A proline in a loop, flanked by an isoleucine and a serine, marked one edge of the site on the target, a DUF4198 domain-containing protein from Porticoccus sp. The binder was an antibody Fv, numbered here sequentially along each chain. All structures, and all gains, losses and ties in binding, were computed rather than measured.

Target: MVEVRFACIPSLGGVACTIDGITKISNEIGIASFFDISKGKHTYSVKSPSGWVFKNGNDPFNRPLFRSGTTTIEDSYPENQPWLMAMTFEEGTEPPQPPVPSEKLIQKIVTVSLLGGLIVWFSFRA

Starting design: VH: EVQLLESGPGLVKPSQTLSLTCTVSGGSISSRYGLWSWIRQHPGKGLEWIGYIRYSGSANYNPSLKSRVAMSVDTSKNQFSLTLSSVTAADTAVYYCARLELREQFFVIWGQGTLVTVSS VL: DIQMTQSPSSLSASVGDRVTIACRASQSIDSLLNWYQQKPGKAPKLLIYAGYALKSGVPSRFSGSGSGTDFTLTISSVRPEDFATYFCQQLSDSPSTFGQGTKVDIK

The predicted pose of the binder on its target:
């Protein structure tokens, strides 16, 4: 079990940091900490506050981290230091993100599939 | 390696403005990875955080001092500065500048400190 | 503001003794706590960060434990160079605040 620590650079507060579906907001010095995280594979994401965009990130082995993805805490990693997710941001505006389908649209697709057997048409969502 | 050195007058009269400068060597104050801080230690007492400033000039101050404090960055001289207005004997302290390295998050680098005495 | 309370304010120890210093935060600071050693006339020196993590180059007789509100610095076997003042600092909330210090003297 280790601490996973997000360090949001340059001391950027207000970053929504998520690991395994649990979200914490970085504090005034840019830190969000998650305790009792098992070794192995975890999902993560960061969402910057308005006026800031993600630039790059690194794990403790200097492997690159993207805005979202997975991180693997090595079994050999010492439990006497945090697993540091060093996430760097810069001022600017994020590029437009693809819209997430609405819950109503997703529900319509599922409903049509159940009733008419046209499942392929409405079940095909990226 | 990054080193910090405080400079400024050691004696300031009551009601005047205390001005200190921290000179950074072995690294750049323009780095977005540094959080540049002032901390003071009163005689025989604990430490008090004064404020920090980012490379951009954006600063945060201890609320207890914010009405009298200003900090600035001079990137051309690789320096950051503190002013404290309307000083009294209660402002007598050793003043330290310090850096938090945000990419490493685990290091705080301190200057050697400079004593400022507020006396007539 | 988060108040940091250290205990004891001072202690006496002989070379070889085990020394334990406590630091309590007035509210949770997760593990955002540093431990410093300060000798007279010198700047503070970082020993422990993240409440438990030993800074590179610091002797292994120093250790830190705790999270949330209750933290401990331990020196497993005190050496002559360890007689100094020790203090904690929280970095969870602005303003960052320090404990009042614990002076460790030779018995």
């Amino acid at each position: 079990m280790v601490e996973v620590r997000f360090a949001c650079i340059p001391s950027l507060g207000g970053v929504a940091c998520t690991i395994d579906g649990i979200t914490k907001i970085s504090n005034e010095i840019g830190i969000a900490s998650f305790f009792d995280i098992s070794k192995g594979k975890h999902t993560y994401s960061v969402k910057s506050p308005s006026g800031w965009v993600f630039k790059n990130g690194n794990d403790p082995f200097n492997r690159p981290l993207f805005r979202s993805g997975t991180t693997t805490i090595e079994d050999s990693y010492p439990e006497n230091q945090p697993w540091l997710m060093a996430m760097t941001f810069e001022e600017g505006t994020e590029p437009p993100q693809p819209p997430v389908p609405s819950e109503k649209l997703i529900q319509k697709i599922v409903t049509v599939s159940l009733l008419g057997g046209l499942i392929v048409w409405f079940s095909f969502r990226a | 390696e990054v080193q910090l050195l405080e400079s400024g007058p050691g004696l300031v009269k009551p009601s005047q403005t205390l001005s200190l400068t921290c000179t950074v060597s072995g690294g750049s104050i323009s780095s977005r990875y540094g959080l540049w801080s002032w901390i003071r230690q009163h005689p025989g007492k604990g430490l008090e955080w004064i404020g920090y400033i980012r490379y951009s000039g954006s600063a945060n101050y201890n609320p207890s001092l914010k009405s009298r404090v200003a900090m600035s960055v001079d990137t051309s001289k690789n320096q950051f500065s503190l002013t404290l207005s309307s000083v009294t004997a209660a402002d007598t302290a050793v003043y330290y500048c310090a850096r938090l390295e945000l990419r490493e998050q685990f290091f705080v680098i301190w200057g050697q400190g400079t004593l400022v005495t507020v006396s007539s | 503001d988060i108040q940091m309370t250290q205990s004891p304010s001072s202690l006496s120890a002989s070379v070889g003794d085990r020394v334990t210093i406590a630091c309590r935060a007035s509210q949770s600071i997760d593990s955002l706590l540093n431990w410093y050693q300060q000798k007279p006339g010198k700047a503070p020196k970082l020993l422990i960060y993240a409440g438990y993590a030993l800074k590179s180059g610091v002797p292994s007789r120093f250790s830190g434990s705790g999270s949330g509100t209750d933290f401990t610095l331990t020196i497993s076997s005190v050496r002559p160079e360890d007689f100094a003042t020790y203090f904690c600092q929280q970095l969870s909330d602005s303003p960052s605040t320090f404990g009042q210090g614990t002076k460790v003297d030779i018995k």

The first mutant had leucine in place of heavy Arg32 and asparagine in place of heavy Arg54. Arg32 had rested on target Pro10, near the like-charged Lys55, and hydrogen-bonded to the Phe89 backbone; Arg54 had hydrogen-bonded to target Ser11. Binding was predicted to weaken sharply. No reliable pose emerged, perhaps because the shorter side chains could not reach those partners.

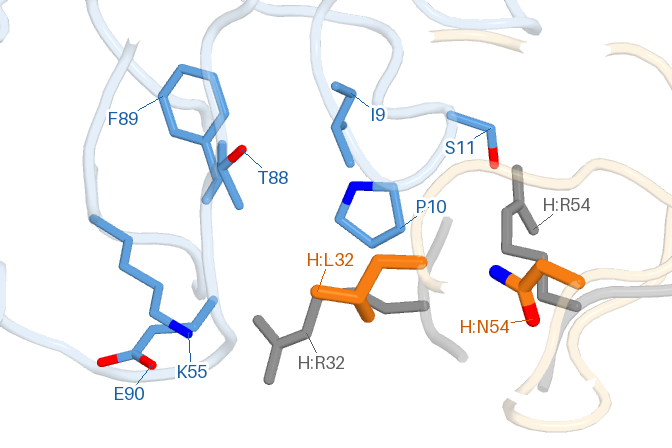
Leucine and asparagine in place of heavy Arg32 and Arg54 near target Pro10, Ser11 and Phe89, with old side chains gray, new ones orange and target residues blue. In every panel, a dashed line is a polar contact in that particular model; the discussion ignores those that don't recur across predictions.

Glycine in place of heavy Arg32 came with aspartate in place of light Ser31, which had hydrogen-bonded to target Glu3 and Arg5 and touched Phe35. This was a far poorer predicted binder. Its placement was uncertain; the aspartate may have repelled Glu3, and glycine offered nothing to cover Pro10.

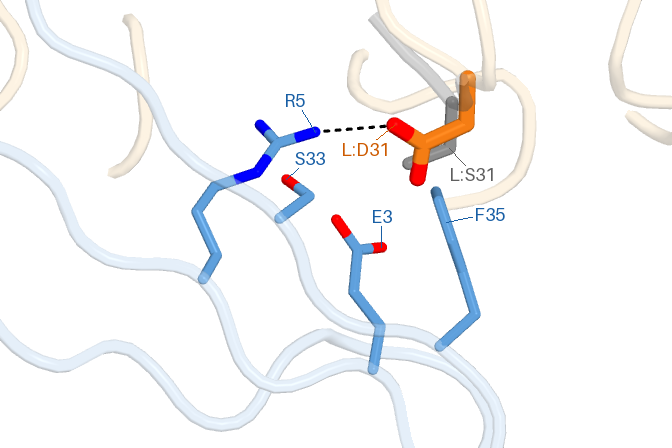
Aspartate in place of light Ser31, with target Glu3, Arg5 and Phe35.

Another mutant carried glutamate in place of heavy Gln105 and aspartate in place of light Ile29, neither of which had touched the target steadily. It was expected to be a much weaker binder. Lost contacts could not explain this, though a charge replacing the isoleucine may have unsettled CDR-L1.

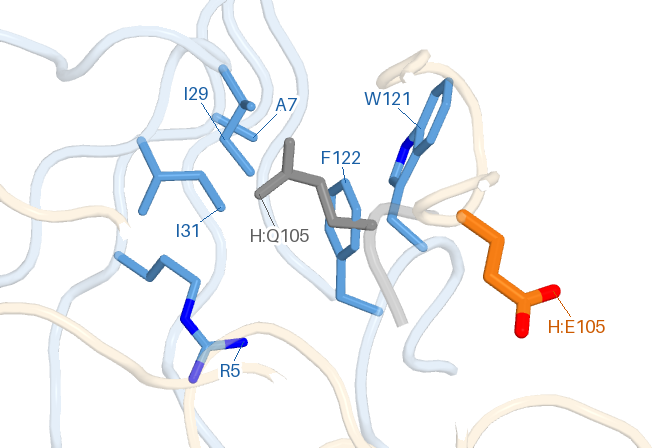
Glutamate in place of heavy Gln105, with target Arg5, Ala7, Ile29 and Ile31.

Phenylalanine in place of heavy Leu102 altered a CDR-H3 residue that had lain against target Ile9, Pro10 and Ser11. The mutation was predicted to diminish binding greatly. No dependable complex was modelled, suggesting that the larger ring fitted badly in these surroundings.

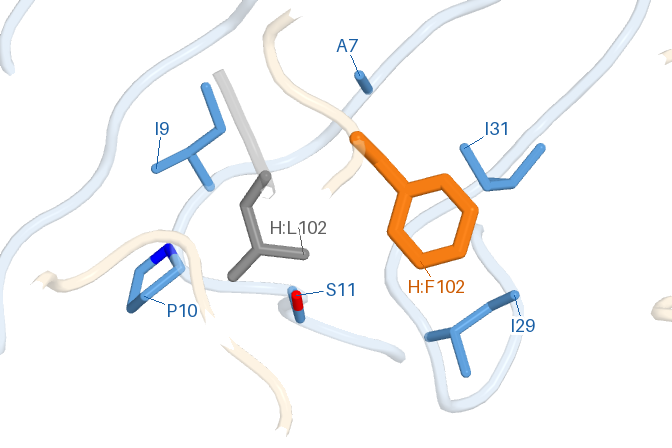
Phenylalanine in place of heavy Leu102, with target Ile9, Pro10 and Ser11.

Methionine in place of heavy Arg103, which had grazed target Ile9 and Leu84, was paired with tryptophan in place of light Ala50, which had sat against target Pro82. The mutant was predicted to bind far more weakly. Its pose was unresolved, and crowding by the bulky indole was one possible cause.

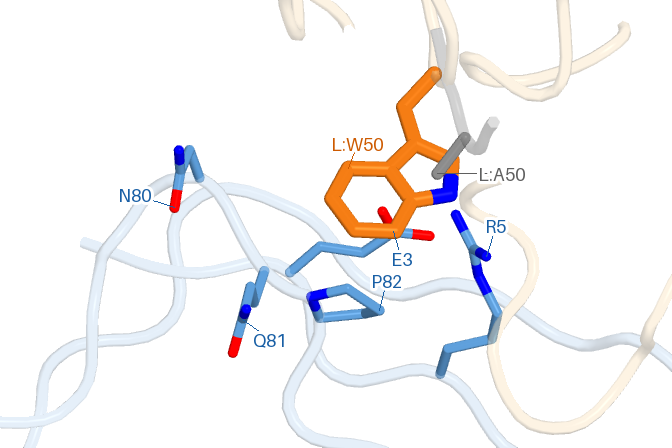
Tryptophan in place of light Ala50, with target Arg5, Gln81 and Pro82.

Glutamate in place of heavy Gln105 returned, alongside isoleucine in place of light Ala53, a contact of target Gln81. A much poorer predicted binder resulted, with no settled position. Both mutants carrying this glutamate fared badly, so charge near the target's nonpolar residues was suspect, but it was never tested alone.

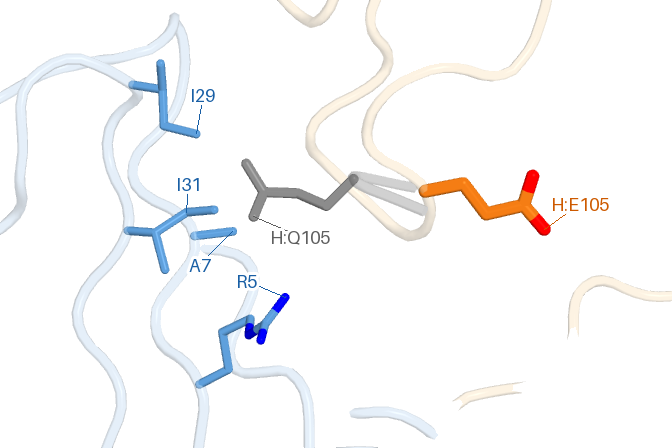
Glutamate in place of heavy Gln105, overlaid on the working design's pose, with target Ala7, Ile29 and Ile31.

Aspartate in place of heavy Tyr55 and glutamate in place of light Leu32 changed residues that had covered target Pro10 and Ile31, respectively. Together they were predicted to weaken binding severely. No clear pose remained, plausibly because carboxylates are costly to bury against nonpolar side chains.

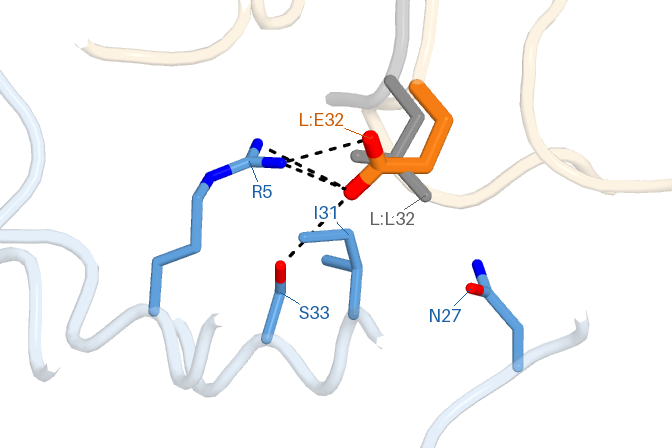
Glutamate in place of light Leu32, with target Arg5, Asn27 and Ile31.

The next mutant combined glycine in place of heavy Arg32, the partner of target Pro10 and Phe89, with proline in place of light Leu32, the partner of target Ile31. It was expected to be a far weaker binder. Its arrangement was indeterminate; both mutations shortened contacting side chains and could have reshaped their loops.

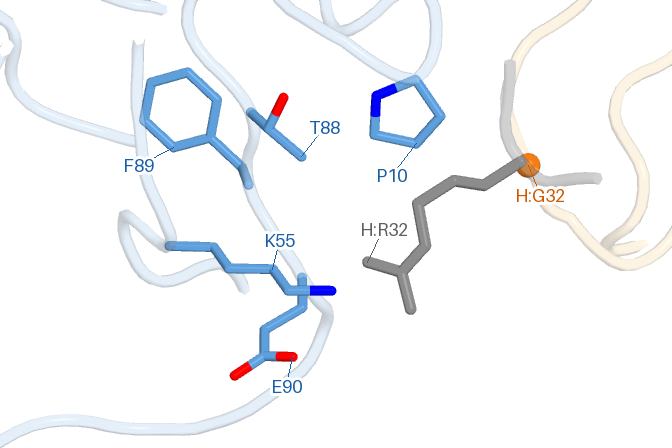
Glycine in place of heavy Arg32, with target Pro10, Lys55 and Phe89.

Glutamate in place of heavy Tyr55, the ring on target Pro10, accompanied glycine in place of light Ser92, whose backbone had hydrogen-bonded to target Asn27. The pair was predicted to diminish binding steeply, and gave no trustworthy pose. Glycine could still make that bond, so a looser loop or the missing ring seemed likelier causes.

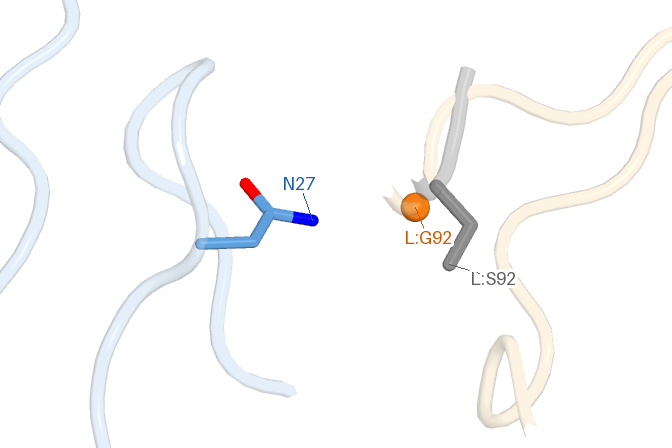
Glycine in place of light Ser92, with target Asn27.

Threonine in place of heavy Ile29 changed a CDR-H1 residue with no lasting target contact. This was a better predicted binder and became the working design. The threonine also stayed off the target, and heavy Arg32 lost its bond to target Phe89. The contacts did not explain the gain, which may have come through loop shape.

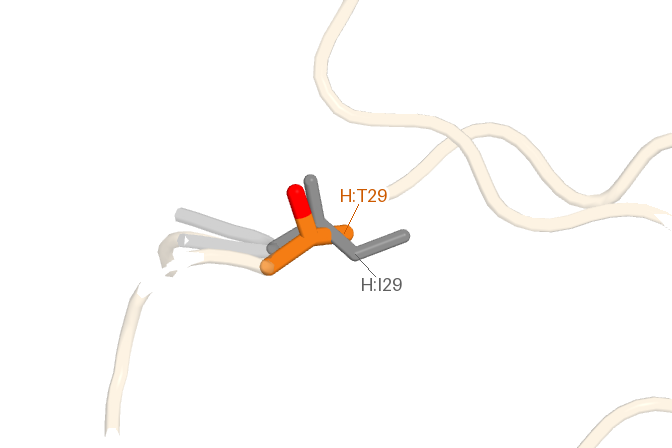
Threonine in place of heavy Ile29, with no target residue near enough to draw.

On that background, phenylalanine in place of heavy Leu102, then touching target Pro10 and Ser11, was combined with glycine in place of light Ser92, still bonded to target Asn27. The mutant was predicted to bind much more weakly. It could not be placed reliably, and either mutation might have been responsible.

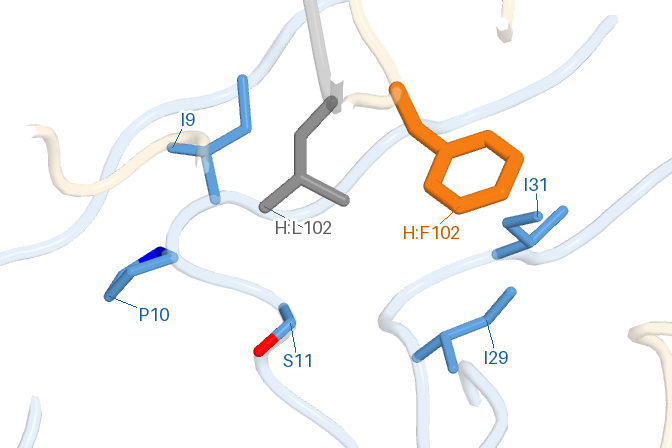
Phenylalanine in place of heavy Leu102, overlaid on the working design's pose, with target Pro10, Ser11 and Ile29.

Leucine in place of heavy Tyr52 went with isoleucine in place of light Ala50. The tyrosine had hydrogen-bonded to target Glu28 and leaned on it and Ile29, while the alanine had met target Pro82. Binding was predicted to weaken drastically. The pose was unclear, but leucine lacked the hydroxyl, and isoleucine, like tryptophan earlier, may have been too large.

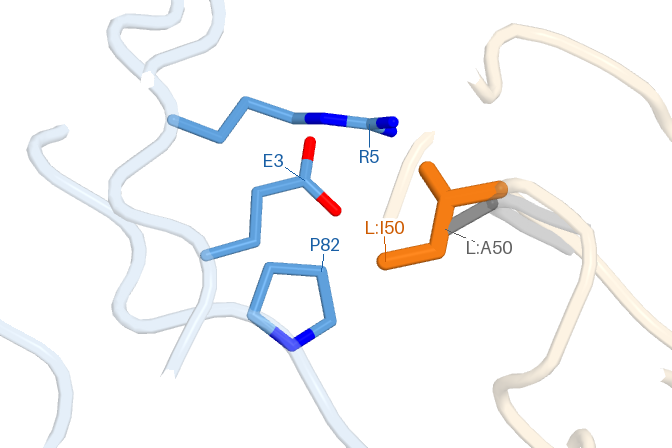
Isoleucine in place of light Ala50, overlaid on the working design's pose, with target Glu3, Arg5 and Pro82.

Phenylalanine in place of heavy Leu102, beside target Pro10 and Ser11, was also tried with serine in place of light Ala53, beside target Gln81. This combination was predicted to boost binding and became the working design. The ring lay on target Ile29, which heavy Leu35 and Tyr52 released, while the serine made no steady contact. Heavy Arg103 settled on target Ile9, and heavy Arg32 and Arg54 bonded to the backbones of target Phe89 and Pro10. Given its earlier showings, the ring apparently depended on the accompanying mutations.

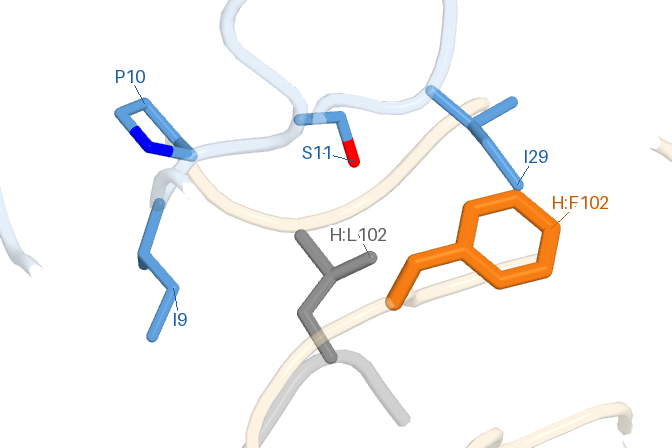
Phenylalanine in place of heavy Leu102, with target Pro10, Ser11 and Ile29.

Tyrosine in place of light Leu91 enlarged a residue that had only brushed target Asn27 and Ile29. The mutant was expected to be a much weaker binder. No convincing pose was found, so the sparse contact probably had not meant room for a ring.

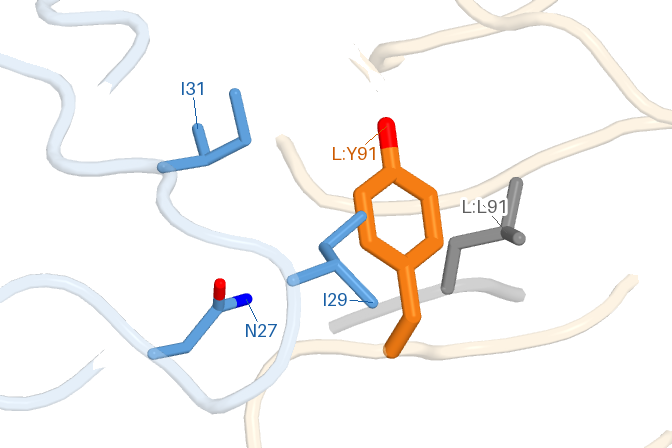
Tyrosine in place of light Leu91, with target Asn27, Ile29 and Ile31.

Methionine in place of heavy Phe102 and leucine in place of light Asp30 altered the partners of target Ile29 and Phe35, respectively. They were predicted to diminish binding heavily, leaving the pose in doubt. Flexible methionine may have covered Ile29 less well, or light CDR-L1 may have needed its polar residue.

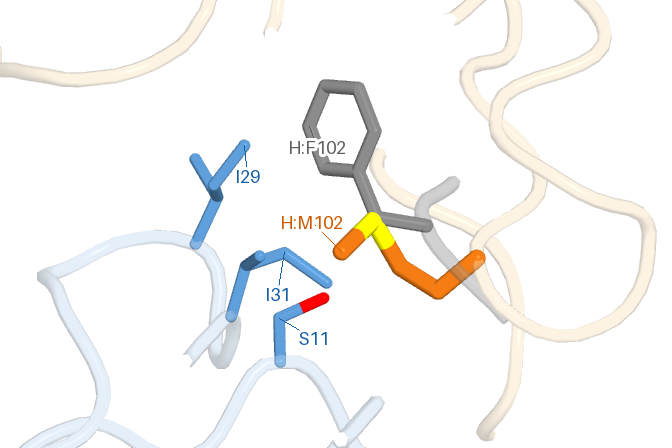
Methionine in place of heavy Phe102, with target Ser11, Ile29 and Ile31.

Phenylalanine in place of heavy Leu35, by then only skimming target Ser11, came with tyrosine in place of heavy Phe107, which had no regular target contact. The mutant was predicted to bind more tightly and became the working design. Heavy Phe35 spanned target Ser11 and Ile29, while Tyr107 stayed clear. The heavy Phe102 backbone bonded to target Ser11, and light Leu32 reached target Ile29. Heavy Arg54 lost its bonds to the target backbone, and heavy Glu104 left target Leu84. Fuller burial of Ile29 was a plausible reason, although neither mutation was isolated.

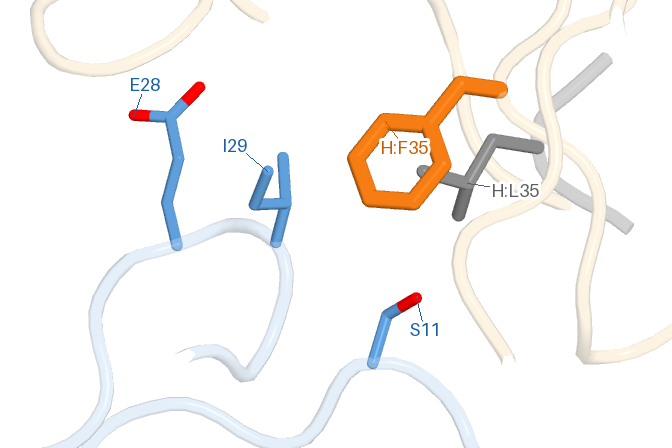
Phenylalanine in place of heavy Leu35, with target Ser11, Glu28 and Ile29.

Phenylalanine in place of heavy Tyr55 was joined by glycine in place of light Ser53. The tyrosine had made only glancing contact with target Glu91, and the serine with target Arg5 and Pro82. This was a far poorer predicted binder, without a well-defined pose. Such faint contacts did not account for the loss.

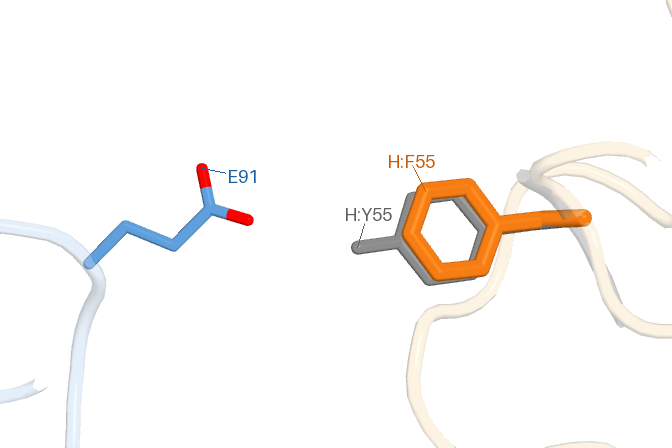
Phenylalanine in place of heavy Tyr55, overlaid on the working design's pose, with target Glu91.

The best design overall carried heavy Thr29, Phe35, Phe102 and Tyr107 with light Ser53. It was a far better predicted binder than the start, with a confidently modelled interface.

Final design: VH: EVQLLESGPGLVKPSQTLSLTCTVSGGSTSSRYGFWSWIRQHPGKGLEWIGYIRYSGSANYNPSLKSRVAMSVDTSKNQFSLTLSSVTAADTAVYYCARLEFREQFYVIWGQGTLVTVSS VL: DIQMTQSPSSLSASVGDRVTIACRASQSIDSLLNWYQQKPGKAPKLLIYAGYSLKSGVPSRFSGSGSGTDFTLTISSVRPEDFATYFCQQLSDSPSTFGQGTKVDIK

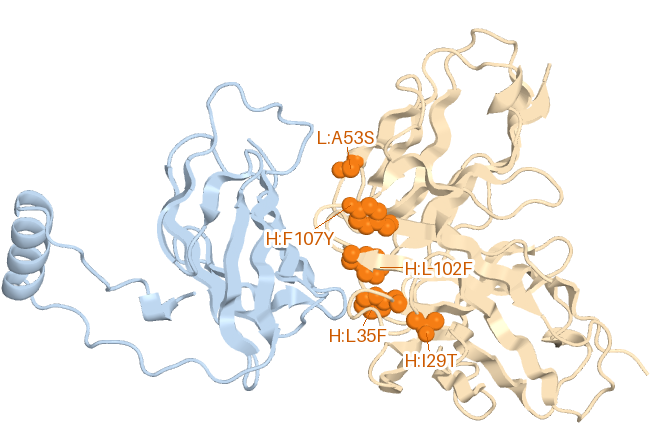
The final complex, target pale blue and binder pale orange, with side chains that differ from the start as orange spheres.

The predictions favored nonpolar cover for target Ile29 and Ile31, supplied by heavy Phe35 and Phe102 and light Leu32, although Phe102 was favored only in one combination. Target Ile9 and Pro10 took rings or long side chains from heavy Tyr33, Arg32 and Arg103. Around these lay polar partners: heavy Arg32 formed a salt bridge with target Glu91, heavy Tyr52 and Asn60 hydrogen-bonded to target Glu28, and light Ser31 to target Glu3 and Arg5. Light Tyr52 bonded to target Glu3 and covered Asn80 through Pro82, while light Asp30, Ser31 and Ser67 met target Phe35.

Mostly on the evidence of paired mutations, the predictions favored keeping heavy Arg32 and Tyr55 and a small residue at light 50. They argued against a ring at light 91, and against new acidic side chains, glycines or prolines in the contacting loops.